# Reading a nanobody interface on Streptococcus SecB

The target is the preprotein translocase subunit SecB from Streptococcus: MKGLIMERVPIEFEGYRINSIDYSIYEEGLSEDKDKGKLQVKSLLTEDRKNAQLIIKTTVNDENNNRKLIIELSGFFTVHDIERAEEFLSVNGVAILFPYVRSVVSIITSLDNENAVVLPTINFTKPSSE

The starting binder is a nanobody (VHH): QVQLQESGGGLVQAGGSLRLSCAASGRSISDYVVGWYRQAPGKEREFVATITTSSGTFYADSVKGRFTISRDNAKNTVYLQMNSLKPEDTAVYYCAALQVIKEGGDLIIDLNELYWGQGTQVTVSS

A model of the two together, with the target as the first chain:
Amino acid sequence: MKGLIMERVPIEFEGYRINSIDYSIYEEGLSEDKDKGKLQVKSLLTEDRKNAQLIIKTTVNDENNNRKLIIELSGFFTVHDIERAEEFLSVNGVAILFPYVRSVVSIITSLDNENAVVLPTINFTKPSSE
Amino acid sequence: QVQLQESGGGLVQAGGSLRLSCAASGRSISDYVVGWYRQAPGKEREFVATITTSSGTFYADSVKGRFTISRDNAKNTVYLQMNSLKPEDTAVYYCAALQVIKEGGDLIIDLNELYWGQGTQVTVSS
Repeated sequence: MKGLIMERVPIEFEGYRINSIDYSIYEEGLSEDKDKGKLQVKSLLTEDRKNAQLIIKTTVNDENNNRKLIIELSGFFTVHDIERAEEFLSVNGVAILFPYVRSVVSIITSLDNENAVVLPTINFTKPSSE
Repeated sequence: QVQLQESGGGLVQAGGSLRLSCAASGRSISDYVVGWYRQAPGKEREFVATITTSSGTFYADSVKGRFTISRDNAKNTVYLQMNSLKPEDTAVYYCAALQVIKEGGDLIIDLNELYWGQGTQVTVSS
């Protein structure tokens, strides 16, 4: 369906990879880091601005179980609107990648025989479809 | 903590207009990306429009050209102007705010600073 009548979107998702996962349990709690998750988002564009990598580093501190999870994940995009690239990457790109981050957090924390950590849903935009 | 209060909903005939307001209190929303979402009975909540901290705007295809999102940081309020309303626009409309800070060339998205309003009903009669 997509290949015949799809409008060209400002950025096109090409895939992702997980760069690293750092999961640890600490004996003395981090002092009062109540953190349901922070995403640090960095965008890297090629010199011609036609290709991009969006790097999301997510830090989650589950204080109740003295565990910390740091996930770094990259998404790769073709950029069609090169003038507004950063804007679309920071909104649409994050919206595309965040479900993968959510999944990794939930899966990893559920393996530890404790309640899973579930990050809240965020939905800045929907990619165009139909 | 941020509290969001939607207003401006109501009953309107198809082709009519409404302006929704999302008033924030407790903290300035100038560092927040604010969005409008809607949920019709029996359906999932769907994206309508977003305005970024730099006032960039994004719209769902179904509302593009008919709806306009804007922000007034001095009044701590975000608006959704809805024109050419259709019966399909009937839903409860919610606003949401998520803190986004630019720091050293990076964006910091703080999931602890995600807030939702309680919704306002929009009903479009044919």

The site on SecB has three main parts: a strand from Lys38 to Lys42 with the loop leading into it, a helical face from Glu87 to Phe98, and a loop from Leu119 to Lys126. The nanobody's CDR3 runs beside the strand, pairing backbone to backbone with target Gly37, Leu39 and Val41. CDR2 meets the helical face, while side chains from all three CDRs and the framework gather around target Phe124. Residues are numbered sequentially along each chain, with no antibody numbering scheme.

All structures and outcomes here are model predictions, not experimental results. Each design is made from the best one so far, called the reference, and compared with it. The starting nanobody is the first reference.

## CDR2 and the helical face

The first design puts tyrosine in place of Phe58 in CDR2, and predicted affinity falls. The phenylalanine rests against target Glu87, Phe88, Val91 and Thr125. Tyrosine adds only a hydroxyl, yet the model can no longer place the nanobody reliably. That polar tip may be hard to accommodate among these partly hydrophobic neighbours.

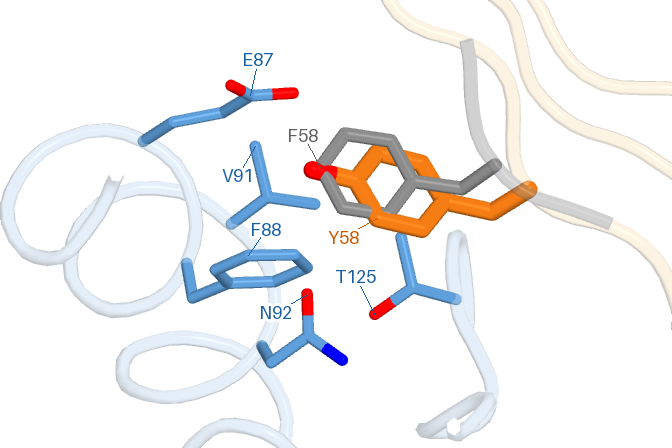
Tyrosine (orange) in place of Phe58 (gray), with target Glu87, Phe88, Val91, Asn92 and Thr125 in blue. Each close-up shows one of several predicted models, with close polar atoms joined by dashes; the text counts only contacts that most of the models share.

With lysine in place of Gly56, also in CDR2, the design comes out far behind in the prediction. The glycine just grazes target Glu87. A lysine could in principle pair with that acid, but no dependable bound structure emerges. Perhaps there is too little room for so long a side chain.

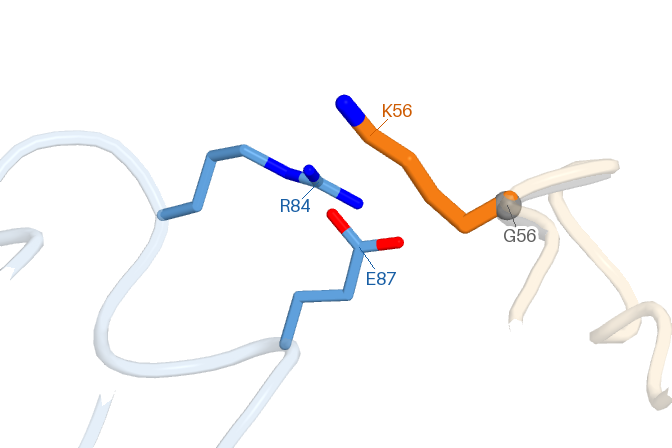
Lysine in place of Gly56, laid onto the reference pose beside target Arg84 and Glu87.

## CDR3 along the strand

Threonine in place of Ile109, in CDR3, is expected to make a much weaker binder. The isoleucine forms a backbone hydrogen bond with target Leu39 and leans its side chain on target Phe124. Threonine has the same backbone, but the complex becomes uncertain, suggesting that a smaller, more polar side chain serves this hydrophobic spot poorly.

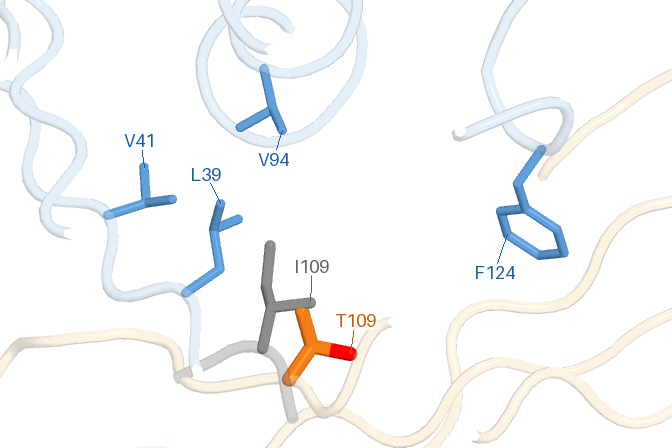
Threonine in place of Ile109, with target Leu39, Val41, Val94 and Phe124.

The next design combines aspartate in place of Thr50 in CDR2 with glutamine in place of Asn112 in CDR3. Predicted affinity falls sharply. In the reference, Thr50 hydrogen-bonds to the backbone of target Phe124, and Asn112 to target Asp35 and the Lys36 backbone. Added charge or added length could upset these bonds, but the variant has no trustworthy pose and the two effects cannot be separated.

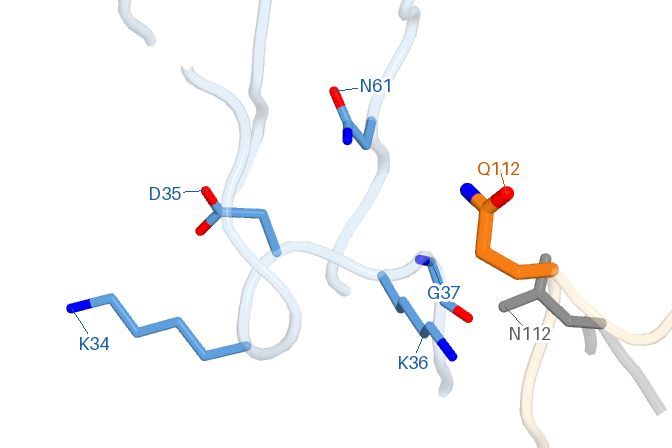
Glutamine in place of Asn112, near target Lys34, Asp35, Lys36 and Gly37.

Tyrosine in place of Ile108 leaves the design far behind in the prediction. Ile108 lies against target Gln40, between the CDR3 residues that pair with the target strand. Its branched shape favors an extended backbone, and a bulky ring may fit less well here, although the new complex is too uncertain to show how.

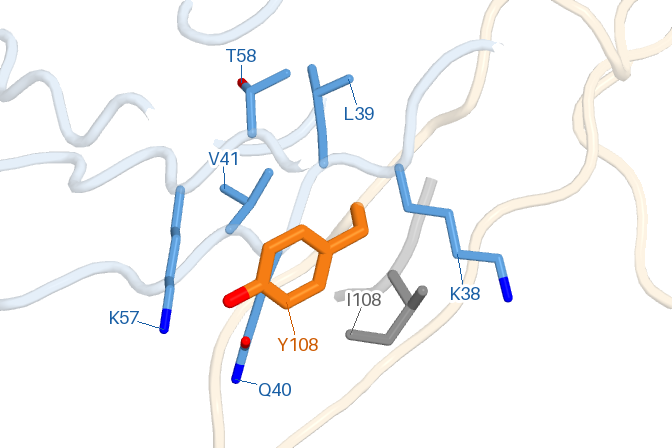
Tyrosine in place of Ile108, laid onto the reference pose beside target Lys38, Leu39, Gln40 and Val41.

With phenylalanine in place of Ile109, predicted affinity is about the same. The backbone bond to target Leu39 survives, while the side chain trades target Phe124 for Val41 and Val94. Elsewhere, binder Phe58 picks up target Asn92. The gains and the loss seem to balance, and the reference keeps its isoleucine.

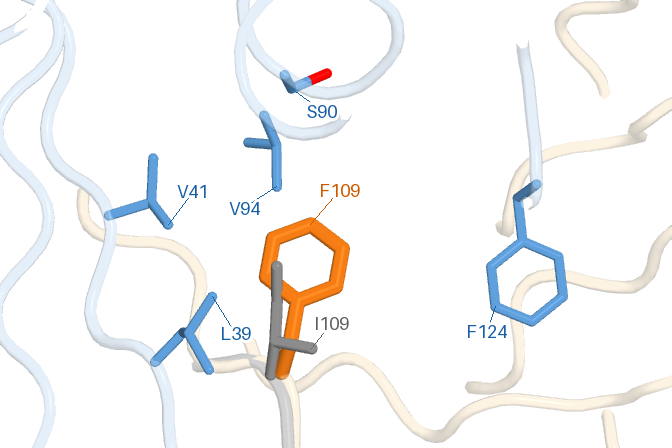
Phenylalanine in place of Ile109, among target Leu39, Val41, Ser90, Val94 and Phe124.

## The hydrophobic patch between strand, helix and loop

Tyrosine in place of Phe58 returns, now with glutamine in place of Leu111, and this design is expected to be a far weaker binder. Leu111 of CDR3 nestles among target Gly37, Leu39, Phe98, Leu119, Pro120 and Ile122; the variant finds no settled position. Since the tyrosine alone costs less, putting a polar amide in this greasy pocket probably adds to the damage.

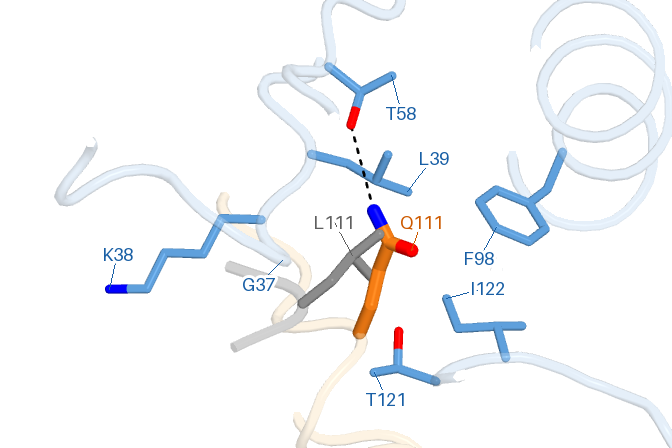
Glutamine in place of Leu111, with target Gly37, Leu39, Phe98 and Ile122 among the residues shown.

Predicted affinity falls steeply with valine in place of Phe58 and leucine in place of Ile109. Valine offers less surface to target Phe88 and Val91, while leucine changes the shape presented to target Phe124. Both edits stay hydrophobic, yet the model reaches no firm arrangement. Either or both could be responsible.

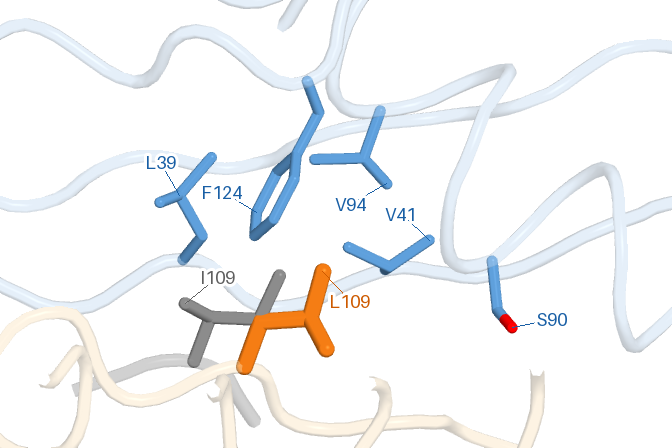
Leucine in place of Ile109, with target Leu39, Val41, Ser90, Val94 and Phe124.

A design with isoleucine in place of Leu114, late in CDR3, comes out far behind in the prediction. The leucine sits against target Pro120. Moving its branch closer to the backbone might spoil that fit or reshape the loop, but there is no reliable new pose, and the old contact hardly explains so large a loss.

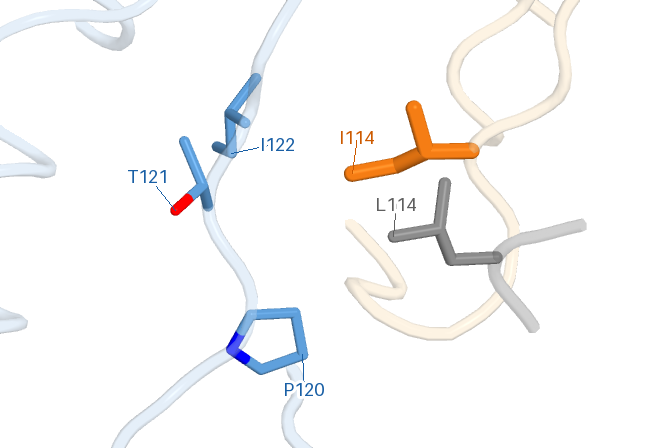
Isoleucine in place of Leu114, beside target Pro120, Thr121 and Ile122.

With tyrosine in place of Ile109, predicted affinity rises. The residue keeps its backbone bond to target Leu39 and its contact with Phe124, reaches Val41 and Val94, and adds a hydrogen bond to the backbone of target Ser90. Binder Phe58 gains target Asn92, while binder Leu111 loses target Pro120. Because phenylalanine only breaks even here, the hydroxyl probably makes the difference by anchoring the ring. This design becomes the reference.

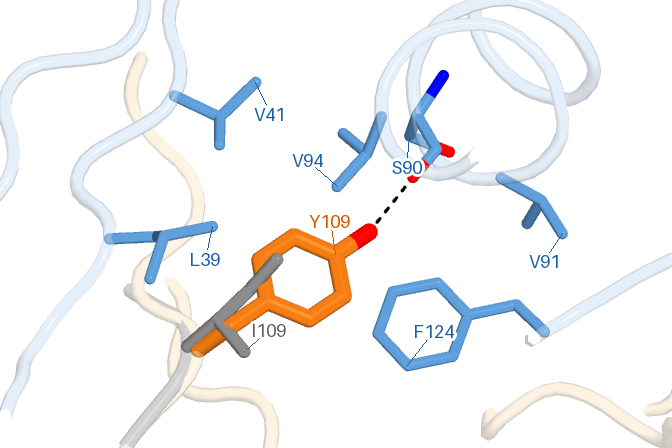
Tyrosine in place of Ile109, among target Leu39, Val41, Ser90, Val91, Val94 and Phe124.

## Across CDR2 and CDR3

Glutamate in place of Thr50, together with tyrosine in place of Leu107, is expected to give a much weaker binder. In the reference, Thr50 touches target Phe124 and bonds to its backbone, while Leu107 pairs with the backbone of target Val41. The variant cannot be docked with confidence. Both acids tried at position 50 accompany large losses, which may mean charge is unwelcome there, but neither is tested alone.

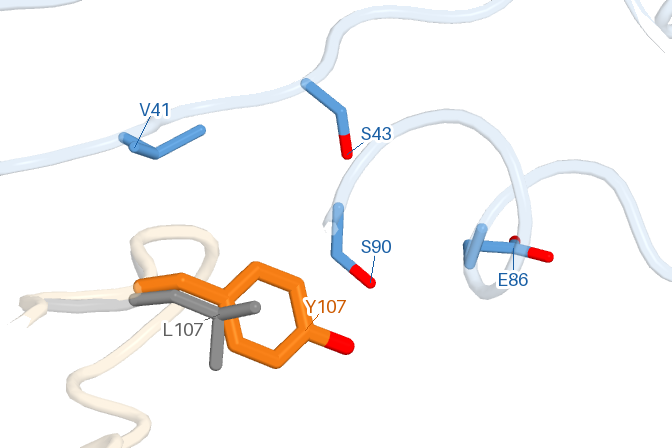
Tyrosine in place of Leu107, with target Val41, Ser43, Glu86 and Ser90.

Alanine in place of Gly56 comes out level in the prediction. The added methyl turns a glancing touch on target Glu87 into steady packing, while binder Phe58 loses target Asn92. A small side chain appears to fit where lysine does not, but with no clear gain the reference keeps glycine.

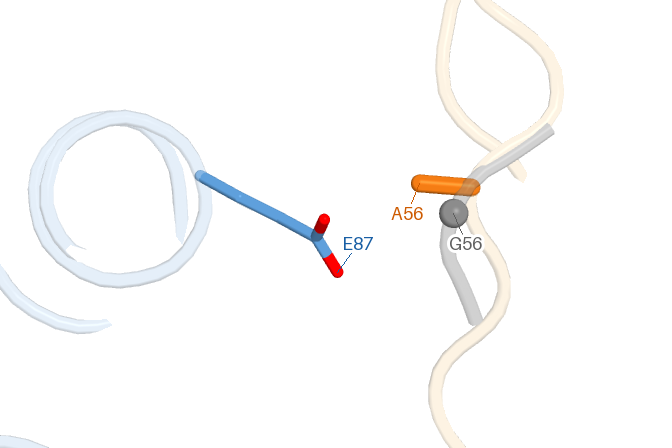
Alanine in place of Gly56, next to target Glu87.

Leucine in place of Ile108 lowers predicted affinity. Both side chains lie against target Lys38 and Gln40, so the contacts do not explain the drop. Isoleucine's branching next to the backbone may help hold this stretch extended, an idea that also fits the loss with tyrosine.

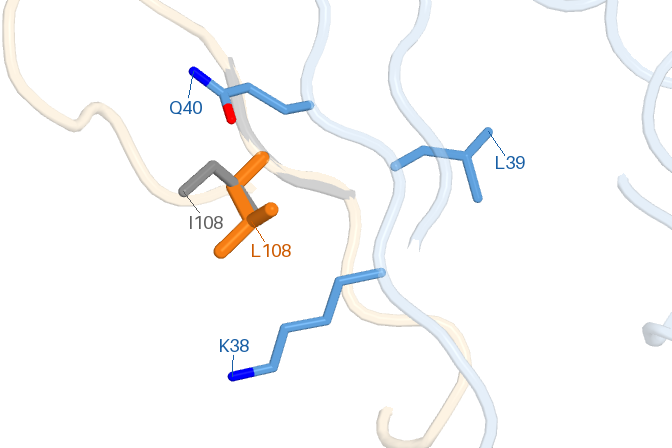
Leucine in place of Ile108, alongside target Lys38, Leu39 and Gln40.

With valine in place of Tyr109, the design falls far behind in the prediction, and its placement becomes doubtful. Valine has no hydroxyl for the backbone of target Ser90 and is probably too short to span target Val41, Val94 and Phe124. Like the similarly sized threonine, it seems to leave this space underfilled.

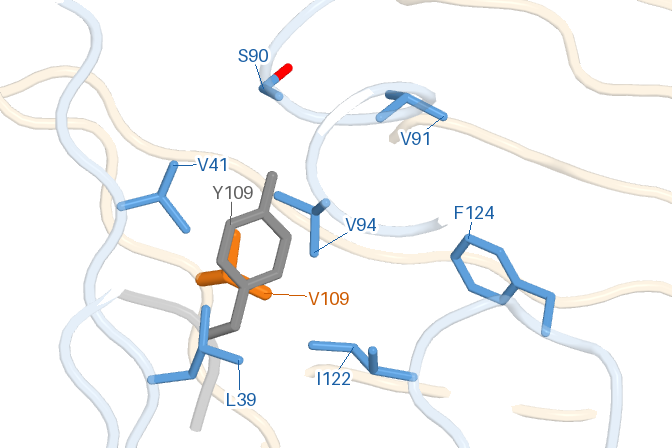
Valine in place of Tyr109, with target residues including Val41, Ser90, Val94 and Phe124.

Two CDR3 edits come together next, alanine in place of Leu98 and aspartate in place of Asn112, and predicted affinity falls a long way. Leu98 covers target Ile122 and Phe124, while Asn112 touches target Lys36 and bonds to its backbone. Alanine removes hydrophobic surface, and aspartate brings a negative charge near target Asp35. Either could hurt, and the model offers no convincing complex to tell them apart.

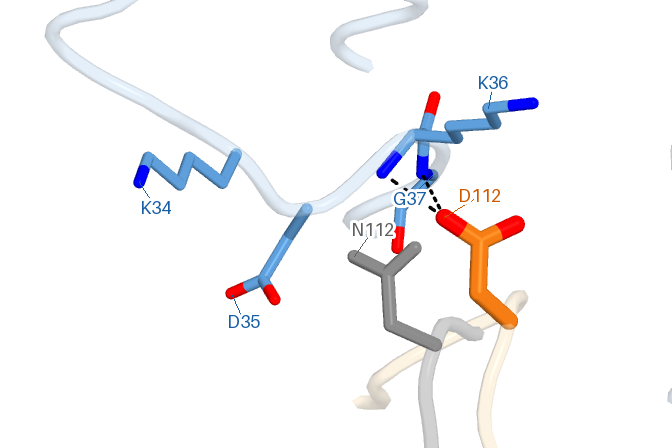
Aspartate in place of Asn112, near target Lys34, Asp35, Lys36 and Gly37.

## Around the target's Glu87 and Ser90

Arginine in place of Thr57, in CDR2, leaves predicted affinity essentially unchanged. Old and new side chains alike only brush target Arg84 and Glu87, and no salt bridge forms. The position seems too peripheral for this edit to matter, and it is not carried forward.

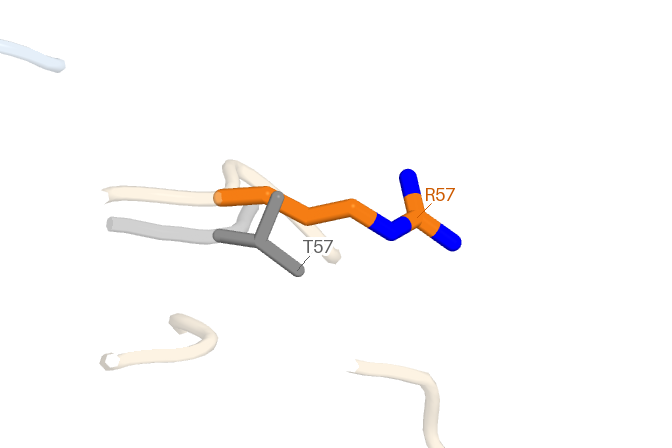
Arginine in place of Thr57, with no target residue near enough to be drawn.

Tyrosine in place of Val33, in CDR1, is expected to make a much stronger binder. Valine contacts only target Phe124; tyrosine keeps that contact and also hydrogen-bonds to target Ser90. CDR3 gains too: Asp106 meets target Val41 and forms a salt bridge with target Lys42, and Tyr109 settles against target Leu39. Binder Phe58 loses target Thr125. The longer side chain plausibly helps by bridging the target's loop and helix, and this design becomes the reference.

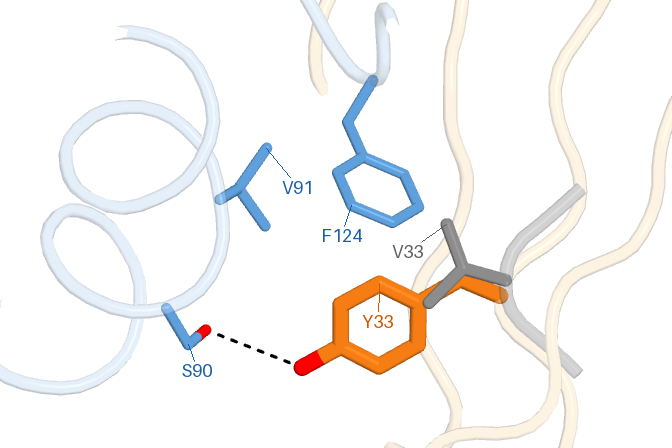
Tyrosine in place of Val33, with target Ser90, Val91 and Phe124.

A design with alanine in place of Gly56 and threonine in place of Ile101 comes out ahead in the prediction. Ala56 again rests on target Glu87, and binder Phe58 again gives up target Asn92. Position 101, in CDR3, makes no lasting target contact with either side chain. Alanine alone is neutral in an earlier reference, so the gain could reflect an indirect effect of threonine, the presence of Tyr33, or the combination. Both edits are kept.

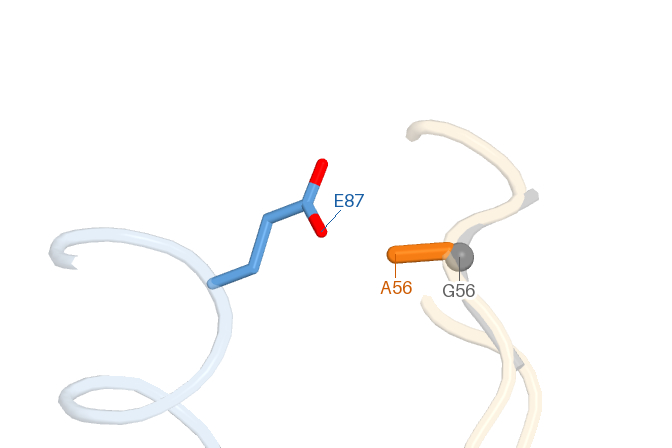
Alanine in place of Gly56, shown with target Glu87.

## The whole interface

That last design is the best overall, carrying Tyr33, Ala56, Thr101 and Tyr109. It comes out far ahead of the starting nanobody in the prediction, and its interface is modelled with confidence.

Its sequence is: QVQLQESGGGLVQAGGSLRLSCAASGRSISDYYVGWYRQAPGKEREFVATITTSSATFYADSVKGRFTISRDNAKNTVYLQMNSLKPEDTAVYYCAALQVTKEGGDLIYDLNELYWGQGTQVTVSS

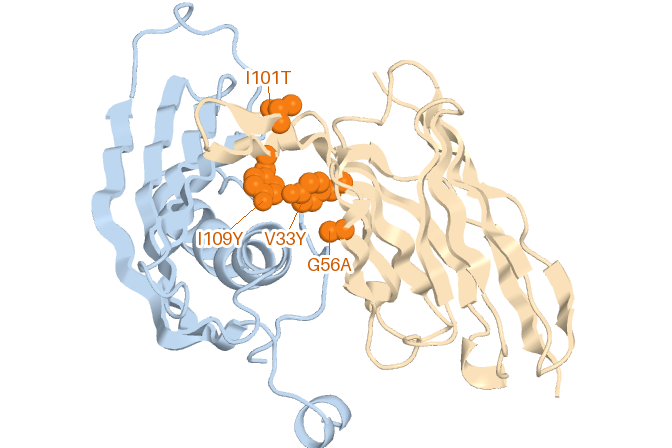
The final complex, with SecB in pale blue, the nanobody in pale orange and the side chains that differ from the start as orange spheres.

The predictions favor a binder that pairs its CDR3 backbone with SecB's strand and the adjoining loop, through positions 107, 109 and 111. Along that stretch they prefer isoleucine at 108 and a hydrophobic leucine at 111, with acidic Asp106 meeting target Lys42 and Leu114 resting on target Pro120. Binder Tyr37, Phe47, Thr50 and Leu98 hold the target loop around Phe124, though none is tested on its own.

The clearest predicted gains come from tyrosines at binder positions 33 and 109, each combining ring packing with a hydrogen bond to target Ser90. Against the helical face, the predictions favor phenylalanine at binder position 58 and a small residue at 56.

They disfavor short side chains at 109, lysine at 56 and an added hydroxyl at 58. On the less direct evidence of paired edits, they also argue against a polar residue at 111 and acids at 50. Even swapping leucine and isoleucine lowers predicted affinity at 108 and 114, so at those positions the predictions favor keeping the side chain's shape as well as its hydrophobic character.